# Redesigning a minibinder against bacterial shikimate kinase

The target was bacterial shikimate kinase.

Target sequence: MDARAILIMGNSGSGKSTLARALAERRGLAHLDLDTIAYAEPAVRDTLDASLAKLRAFASEHASSGWVAEGCYGDLVEAALARCDLLVFLDPGVERCLAHNQARPWEPHKYGSKADQDANLAMLQSWVRSYYERSDACSLAVHRRVFGAFDGPKQRVVDGAAWLREQAPSDTA

Starting binder sequence: MKYLDKQAKGYSPKQKELLIEMYELYQRGEINEIFAIEEEVKDDPELLKVFNAFIDWMQFLLS

In silico complex, binder last:
Amino acid sequence: MDARAILIMGNSGSGKSTLARALAERRGLAHLDLDTIAYAEPAVRDTLDASLAKLRAFASEHASSGWVAEGCYGDLVEAALARCDLLVFLDPGVERCLAHNQARPWEPHKYGSKADQDANLAMLQSWVRSYYERSDACSLAVHRRVFGAFDGPKQRVVDGAAWLREQAPSDTA
Amino acid sequence: MKYLDKQAKGYSPKQKELLIEMYELYQRGEINEIFAIEEEVKDDPELLKVFNAFIDWMQFLLS
Repeated sequence: MDARAILIMGNSGSGKSTLARALAERRGLAHLDLDTIAYAEPAVRDTLDASLAKLRAFASEHASSGWVAEGCYGDLVEAALARCDLLVFLDPGVERCLAHNQARPWEPHKYGSKADQDANLAMLQSWVRSYYERSDACSLAVHRRVFGAFDGPKQRVVDGAAWLREQAPSDTA
Repeated sequence: MKYLDKQAKGYSPKQKELLIEMYELYQRGEINEIFAIEEEVKDDPELLKVFNAFIDWMQFLLS
């Protein structure tokens, strides 16, 4: 049986949500965007305990179907590792992340309009480049540490689409 | 912008000065310079609070 409790982490533009949606569609998994549980209110991080409680509720609700959760929050991913049977670290490199963010679709949960999102692109690309040098929860340093310390099943993936094509399809629910 | 204004309610003059400094760096795209501020404020709990809130704000907008 393929993994049915999957955590995906990586930089903005690494393809996390695209891979998660494809896994959800192909394997019948429920998809959780960690952005939806990381904050108590806009721009204010919730406690790890509160966010983890929401993840546990999601996992329990979808225990029979399985689930995939994805985000950049290395602190939350680390806290949730006991509940997953596969950790995926999407690490395609800076150039692919920049290219993916250039083509990013509209995100209404973060911006009031598409025009607002487009106006912030230069700042987003600066954030993407800084991933490799900074030390916050959404940085390479933290993702690398979380990945390295995890003793369970894990894969570092440079091309999410290629990785998914190499996986055996699991059409059974 | 408005989430920063809300967070800044009740900040002391020292805290507001730090917020302005970080926001000016943010507007120039100087993300790594913002993170370097941690060393300057790590021993001042009131400034570290402002620093951490700003990092959370950037993550919210840009992640």

All structures and binding outcomes described here were computed, not measured.

## The binder's fourth helix and the target's Tyr39 and Trp127

The first trial changed the binder's Phe60→Asn. The phenylalanine lay against target Tyr39, Pro42 and Ala43, and its backbone formed a hydrogen bond with Tyr39. The variant was predicted to bind far worse than the starting design. Asn60 only grazed Tyr39, and the other contacts were gone. A small polar amide probably could not cover this largely nonpolar patch as a broad ring did.

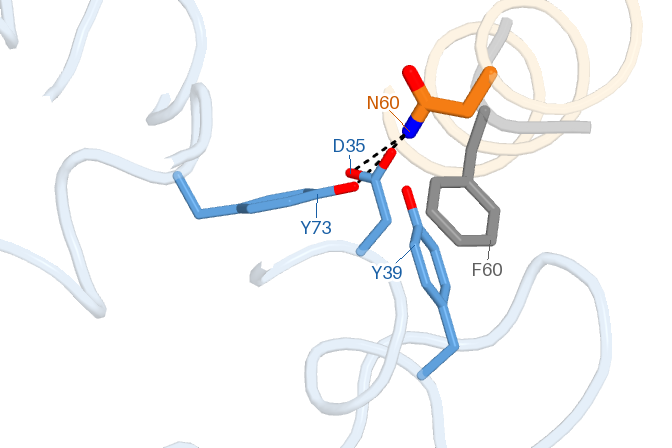
Phe60→Asn near target Asp35, Tyr39 and Tyr73, with the earlier binder superimposed on the variant, the old side chain in gray, the new one in orange and target residues in blue. Here and below, any dashes link polar atoms that lie close in one sampled model; the text follows the consensus of the predictions, so the two can differ.

Trial 2 made the changes Tyr26→Trp + Leu62→Phe. Binder Tyr26 rested on target Met123, while Leu62 sat against target Met123, Leu124 and Trp127. Predicted binding was about the same, so the starting design was kept. Both new rings touched the same residues as their predecessors. This hydrophobic surface apparently accepted the extra bulk without rewarding it.

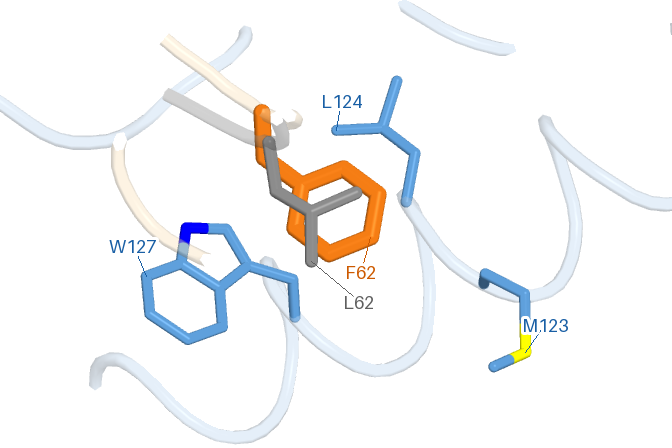
Leu62→Phe beside target Met123, Leu124 and Trp127.

Next came Gln59→Trp + Leu62→Trp. Binder Gln59 contacted target Trp127 and Cys138 and hydrogen-bonded to Asp136, and Leu62 occupied the hydrophobic patch just described. The pair was predicted to diminish binding severely and was discarded. No reliable binding arrangement emerged, so there were no new contacts to examine. Two indoles on neighboring helical turns may have crowded Trp127, and the polar partner for Asp136 had been removed, but neither change could be blamed individually.

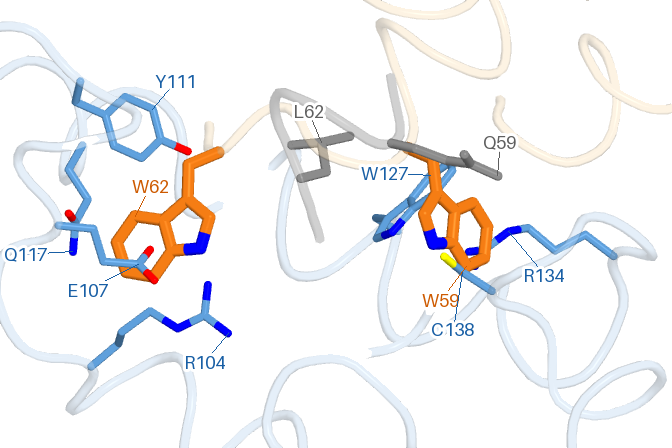
Gln59→Trp + Leu62→Trp overlaid on the earlier design's pose, with target residues including Arg104, Tyr111, Trp127 and Cys138.

Trial 4 combined Tyr3→His + Leu62→Met. Tyr3, near the binder's N-terminus, leaned on target Pro42, and Leu62 still had its hydrophobic partners. The result was roughly level by the score, and the starting design remained the best design so far. His3 touched target Ala43 instead. Met62 preserved the leucine's packing and added a backbone hydrogen bond to target Ser12, while binder Ser63 gained one to target Asp35. Methionine seemed a fair substitute for leucine, although the extra hydrogen bonds brought no evident benefit.

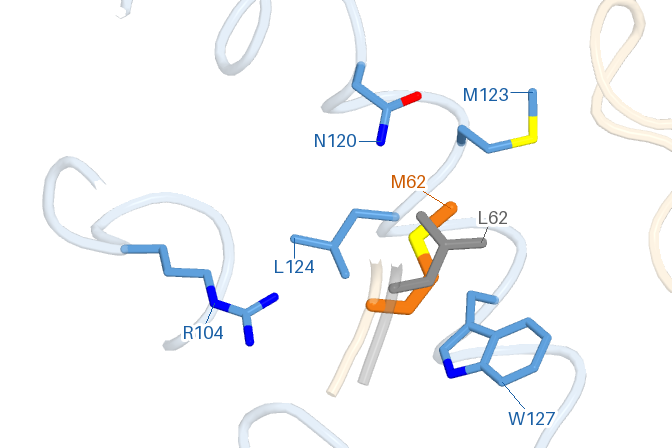
Leu62→Met among target Arg104, Asn120, Met123, Leu124 and Trp127.

## The binder's third helix and the surrounding aromatic contacts

Trial 5 was a single change, Asn32→Leu, in the binder's third helix. The asparagine both touched and hydrogen-bonded to target Glu133. This change was predicted to boost binding, and the variant became the best design so far. Leu32 gave up the hydrogen bond but spread across target Ser130, Glu133 and Arg134. Glutamate and arginine have nonpolar stems beneath their charged tips, and covering those may have been worth more than a hydrogen bond that water could also supply. Leucine also favors helices more than asparagine does.

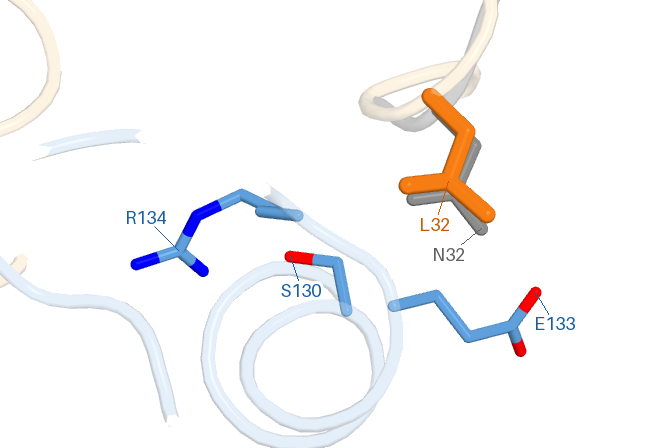
Asn32→Leu next to target Ser130, Glu133 and Arg134.

With Leu32 in place, trial 6 tested Tyr3→Trp + Phe60→Trp. Binder Tyr3 now lay on target Pro42 and Ala43, which Phe60 also covered, along with Tyr39. Predicted binding hardly moved, and neither change was adopted. Trp3 merely brushed Ala43, whereas Trp60 retained the phenylalanine's contacts, including the backbone hydrogen bond. Binder Gln59 also reached target Tyr73. Unlike asparagine, a larger ring seemed able to do the job at position 60.

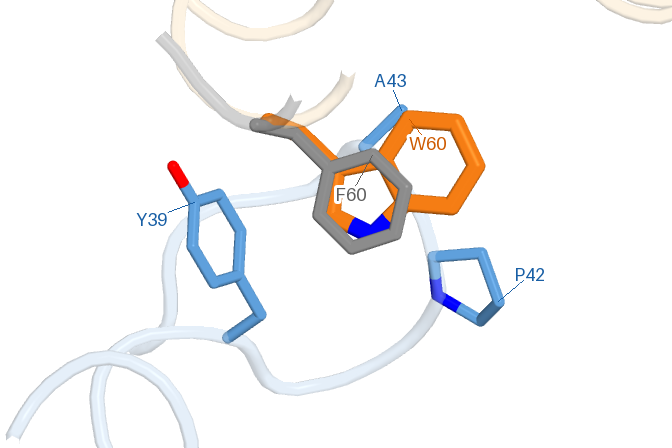
Phe60→Trp against target Tyr39, Pro42 and Ala43.

Trial 7 paired Phe60→Tyr + Leu62→Phe, replacing the binder residues on the target's Tyr39 patch and its Met123, Leu124 and Trp127 patch, respectively. The variant was neither superior nor inferior by the score, so the best design so far stood. Both replacements reproduced the old contacts, and the tyrosine hydroxyl found no new partner. The ring itself was probably what mattered at position 60.

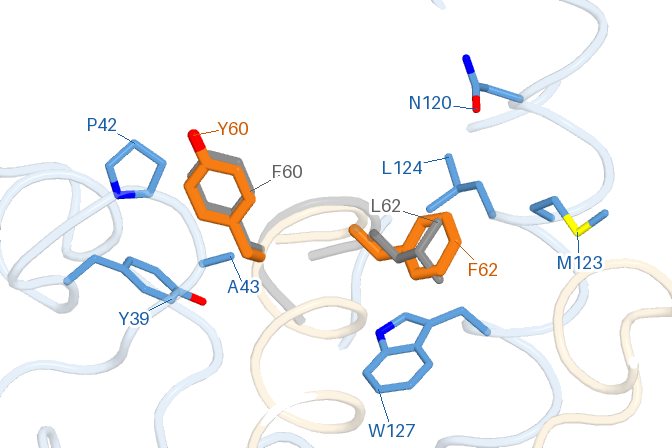
Phe60→Tyr + Leu62→Phe with target Tyr39, Pro42, Ala43, Met123, Leu124 and Trp127.

In trial 8 the changes were Phe35→Leu + Met58→Leu. Binder Phe35 spanned target Trp127, Arg134 and Asp136, and Met58 also touched Trp127. This design was predicted to bind worse and was set aside. Leu58 stayed on Trp127, but Leu35 held only Arg134. Binder Ile31 and Leu32 both lost target Ser130, and Leu32 also lost Glu133. New contacts from binder Glu38 to target Ser135, and from binder Ile55 to Trp127 and Asp136, did not compensate. Losing the ring may have loosened the third helix, though the two changes were not separated.

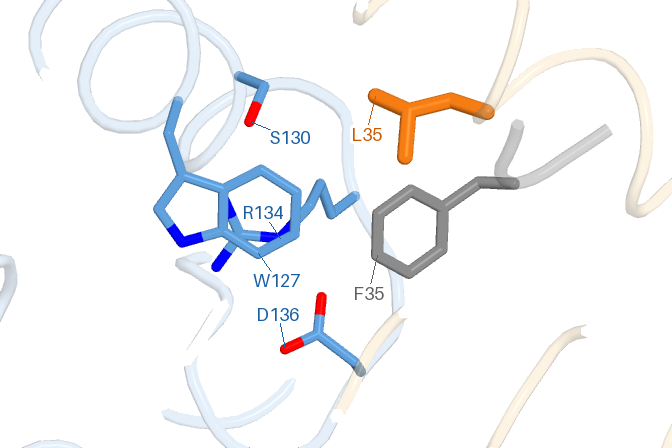
Phe35→Leu near target Trp127, Ser130, Arg134 and Asp136.

Trial 9 introduced Gln27→Ala + Phe35→Trp + Ala53→Ile. On the binder, Gln27 skimmed target Met123, Phe35 had the contacts just described, and Ala53 had no lasting target partner. The combination was far inferior by the score and was dropped. Ala27 and Ile53 engaged the target no more than before, while Trp35 kept Arg134 and Asp136 but lost Trp127. Binder Tyr26 gained a hydrogen bond to target Asn120, and Tyr3 left target Pro42. Both replacements of Phe35 had now lost Trp127, suggesting a shape preference, but the other changes could also have disturbed the binder's own fold.

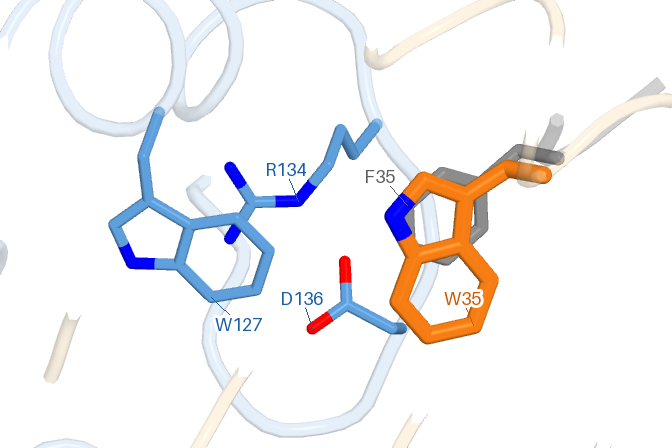
Phe35→Trp beside target Trp127, Arg134 and Asp136.

Trial 10 brought together Gln7→Asn + Ile31→Phe + Leu61→Phe. Binder Gln7 lightly touched target Ala43 and Val44, Ile31 nestled against target Ser126, Trp127 and Ser130, and Leu61 made no consistent contact. Predicted binding diminished sharply, and the changes were rejected. The binder settled in a different pose, with Asn7 on target Glu41, Phe31 on target Met123 and Phe61 still without a partner. A phenyl ring may have been too large for the isoleucine's niche, although any of the three changes could have contributed to the shift.

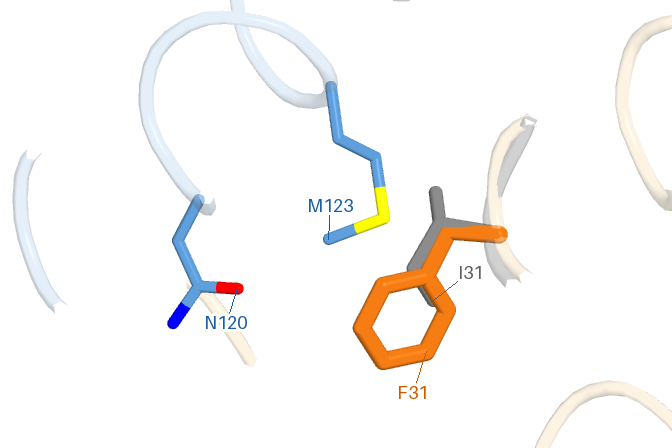
Ile31→Phe near target Asn120 and Met123, with the earlier binder superimposed on the variant.

## The target's Met123 helix and the binder's C-terminus

Trial 11 tried Gly29→Asn + Ile31→Val + Ser63→Asn. Gly29, in the loop before the binder's third helix, barely reached target Met123 and Ser126. Ile31 sat in its niche, and the terminal Ser63 hydrogen-bonded to target Trp127. The variant was predicted to bind better, and all three changes were carried forward.

Asn29 lay against target Ala122 and Met123, forming a hydrogen bond to the Met123 backbone and another, through its own backbone, to Ser126. Val31 kept the isoleucine's partners and added Met123. Asn63 retained the Trp127 hydrogen bond, packed against that residue and target Cys72, and bonded through its backbone to target Arg104 and Lys110. Binder Leu61 also met target Lys110 and Tyr111, and Tyr26 hydrogen-bonded to target Asn120. Compact side chains, two of them polar, may have allowed a closer fit, but the credit belonged to the set.

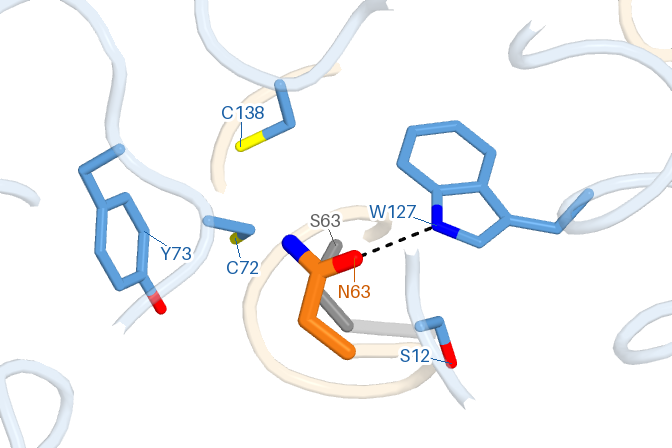
Ser63→Asn among target Ser12, Cys72, Tyr73, Trp127 and Cys138.

On that background, trial 12 made Lys6→Asn + Tyr26→Val. Binder Lys6 had no persistent target contact, while Tyr26 covered target Met123 and hydrogen-bonded to Asn120. The pair was predicted to bind much worse and was not kept. Asn6 made no contact either. Val26 still touched Met123 but could not make the hydrogen bond, and binder Asn29 lost its hold on Ala122 and Met123, despite some new packing by binder Ile55 and Met58. Since tryptophan had been tolerated at position 26, a large ring may have helped seat the neighboring loop. Asn6 could also have weakened the binder's first helix.

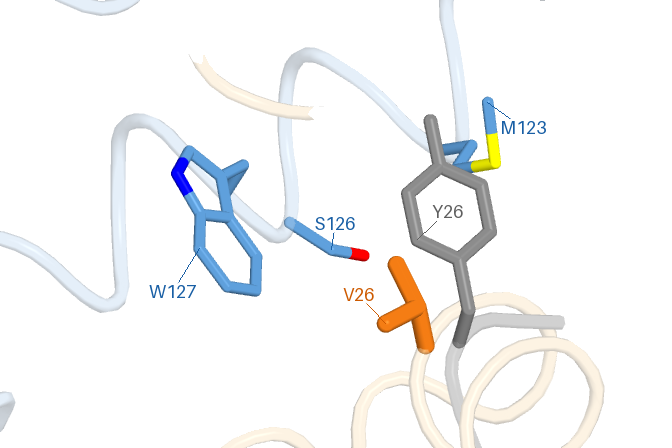
Tyr26→Val near target Met123, Ser126 and Trp127, with the earlier binder superimposed on the variant.

Trial 13 tested Gln7→Lys + Leu61→Ala. Binder Gln7 was only in glancing contact with target Ala43 and Val44, whereas Leu61 now rested on target Lys110 and Tyr111, with a backbone hydrogen bond to the latter. The variant was inferior by the score, leaving the best design so far unchanged. Lys7 found no stable partner, and Ala61 only grazed target Asn120. Hydrogen bonds also vanished from binder Tyr26, Leu62 and Asn63 to target Asn120, Ser12 and Arg104, respectively. The leucine had plausibly been steadying the binder's end against the Lys110 loop.

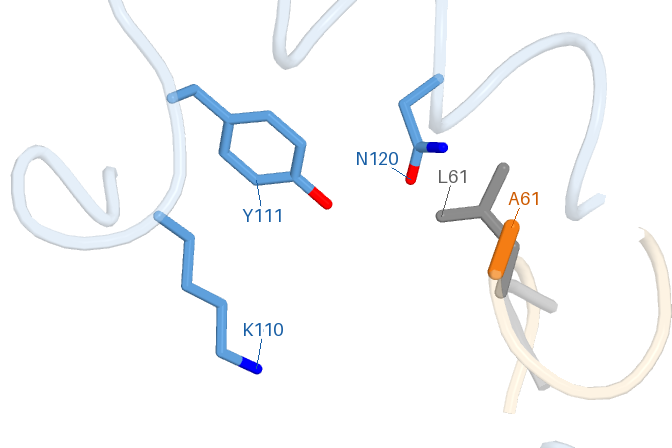
Leu61→Ala with target Lys110, Tyr111 and Asn120.

Trial 14 changed Leu62→Ala + Asn63→Trp. Binder Leu62 filled its hydrophobic patch and had a backbone hydrogen bond to target Ser12, while Asn63 engaged target Cys72, Arg104, Lys110 and Trp127. A large loss of binding was predicted, and both changes were abandoned. Ala62 kept Ser12 and Trp127 but lost Met123 and Leu124. Trp63 lay against target Asn11, Ser12, Asp35 and Cys72 without the asparagine's hydrogen bonds. Binder Gln59 and Leu61 lost theirs to target Asp136 and Tyr111. The pair probably left a hydrophobic gap while forcing bulk into a polar site.

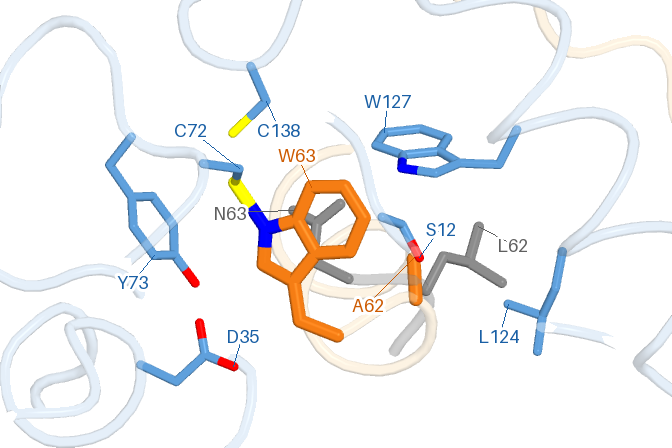
Leu62→Ala + Asn63→Trp among target residues including Ser12, Asp35, Cys72, Leu124 and Trp127.

## Around the target's Asp136 and Cys138

Trial 15 combined Trp57→Met + Gln59→Lys in the binder's fourth helix. Trp57 touched target Ala43, and Gln59 lay along target Trp127 and Cys138 while hydrogen-bonding to Asp136. This variant was superior by the score and became the best design so far. Met57 still touched Ala43. Lys59 preserved the glutamine's packing and both contacted and formed a salt bridge with Asp136, while binder Tyr3 gained a hydrogen bond to the backbone of target Lys110. A nonpolar stem ending in a positive charge seemed well matched to a tryptophan beside an aspartate, although Met57 may have contributed too.

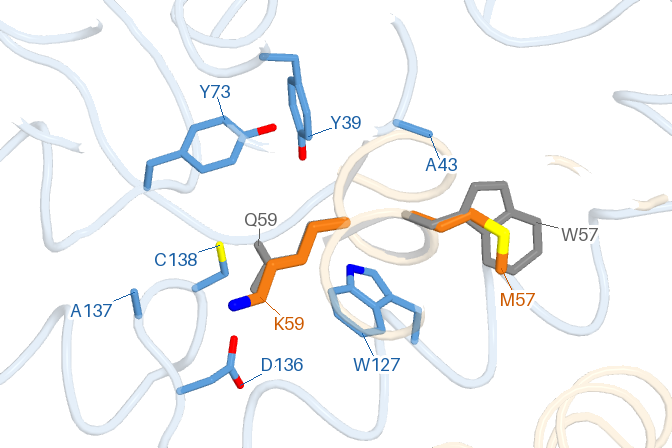
Trp57→Met + Gln59→Lys with target residues including Ala43, Trp127, Asp136 and Cys138.

Trial 16 made Lys59→Phe + Asn63→Phe. Binder Lys59 held its salt bridge and packing, while Asn63 touched target Cys72 and hydrogen-bonded to Lys110 and Trp127. The pair was predicted to diminish binding greatly and was not retained. The modelled complex was too uncertain to assign contacts. Phenyl rings could supply neither the charge nor the side-chain hydrogen bond, a likely problem given the earlier tryptophan variants at these positions.

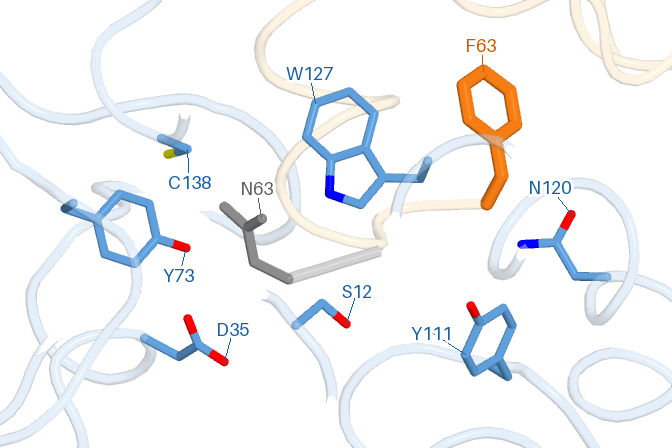
Lys59→Phe + Asn63→Phe overlaid on the earlier design's pose, with target residues including Asp35, Tyr73, Trp127 and Cys138.

## What the predictions favored on this target

The best design overall came from trial 15 and carried Gly29→Asn + Ile31→Val + Asn32→Leu + Trp57→Met + Gln59→Lys + Ser63→Asn. It was predicted to bind far better than the starting design, with a confidently modelled interface.

Final binder sequence: MKYLDKQAKGYSPKQKELLIEMYELYQRNEVLEIFAIEEEVKDDPELLKVFNAFIDMMKFLLN

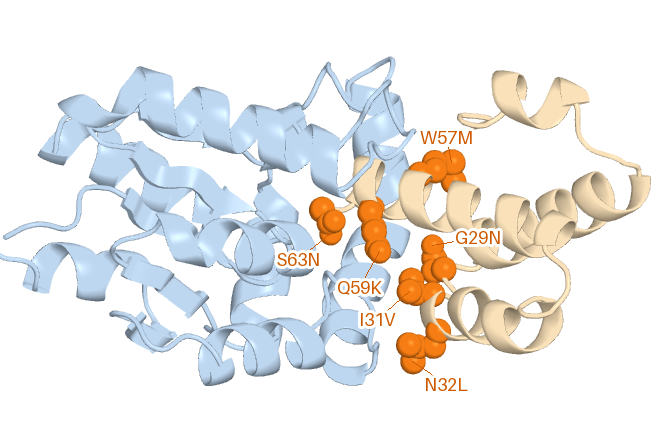
The whole final complex, with the target in pale blue, the binder in pale orange and side chains that differ from the start as orange spheres.

The predictions favored a binder that surrounded the target's Met123 and Trp127 with well-fitting hydrophobic side chains. That meant a large ring at binder position 26, a compact branched residue at 31, phenylalanine at 35, and leucine, methionine or phenylalanine at 62. Binder position 60 suited an aromatic ring over target Tyr39, Pro42 and Ala43. Leucine served at 32, across the target's Ser130 and Glu133, and at 61, against its Lys110 and Tyr111.

Polar side chains were favored where they had specific partners: binder Lys59 beside target Asp136, Asn29 at the target's Met123 backbone, and Asn63 by target Trp127. Designs fared worse with small residues at binder positions 26, 60, 61 or 62, with either replacement of Phe35, or with bulky rings at 31, 59 or 63. Only the effects of Asn32→Leu and Phe60→Asn were isolated, so the remaining preferences were inferences from combined changes.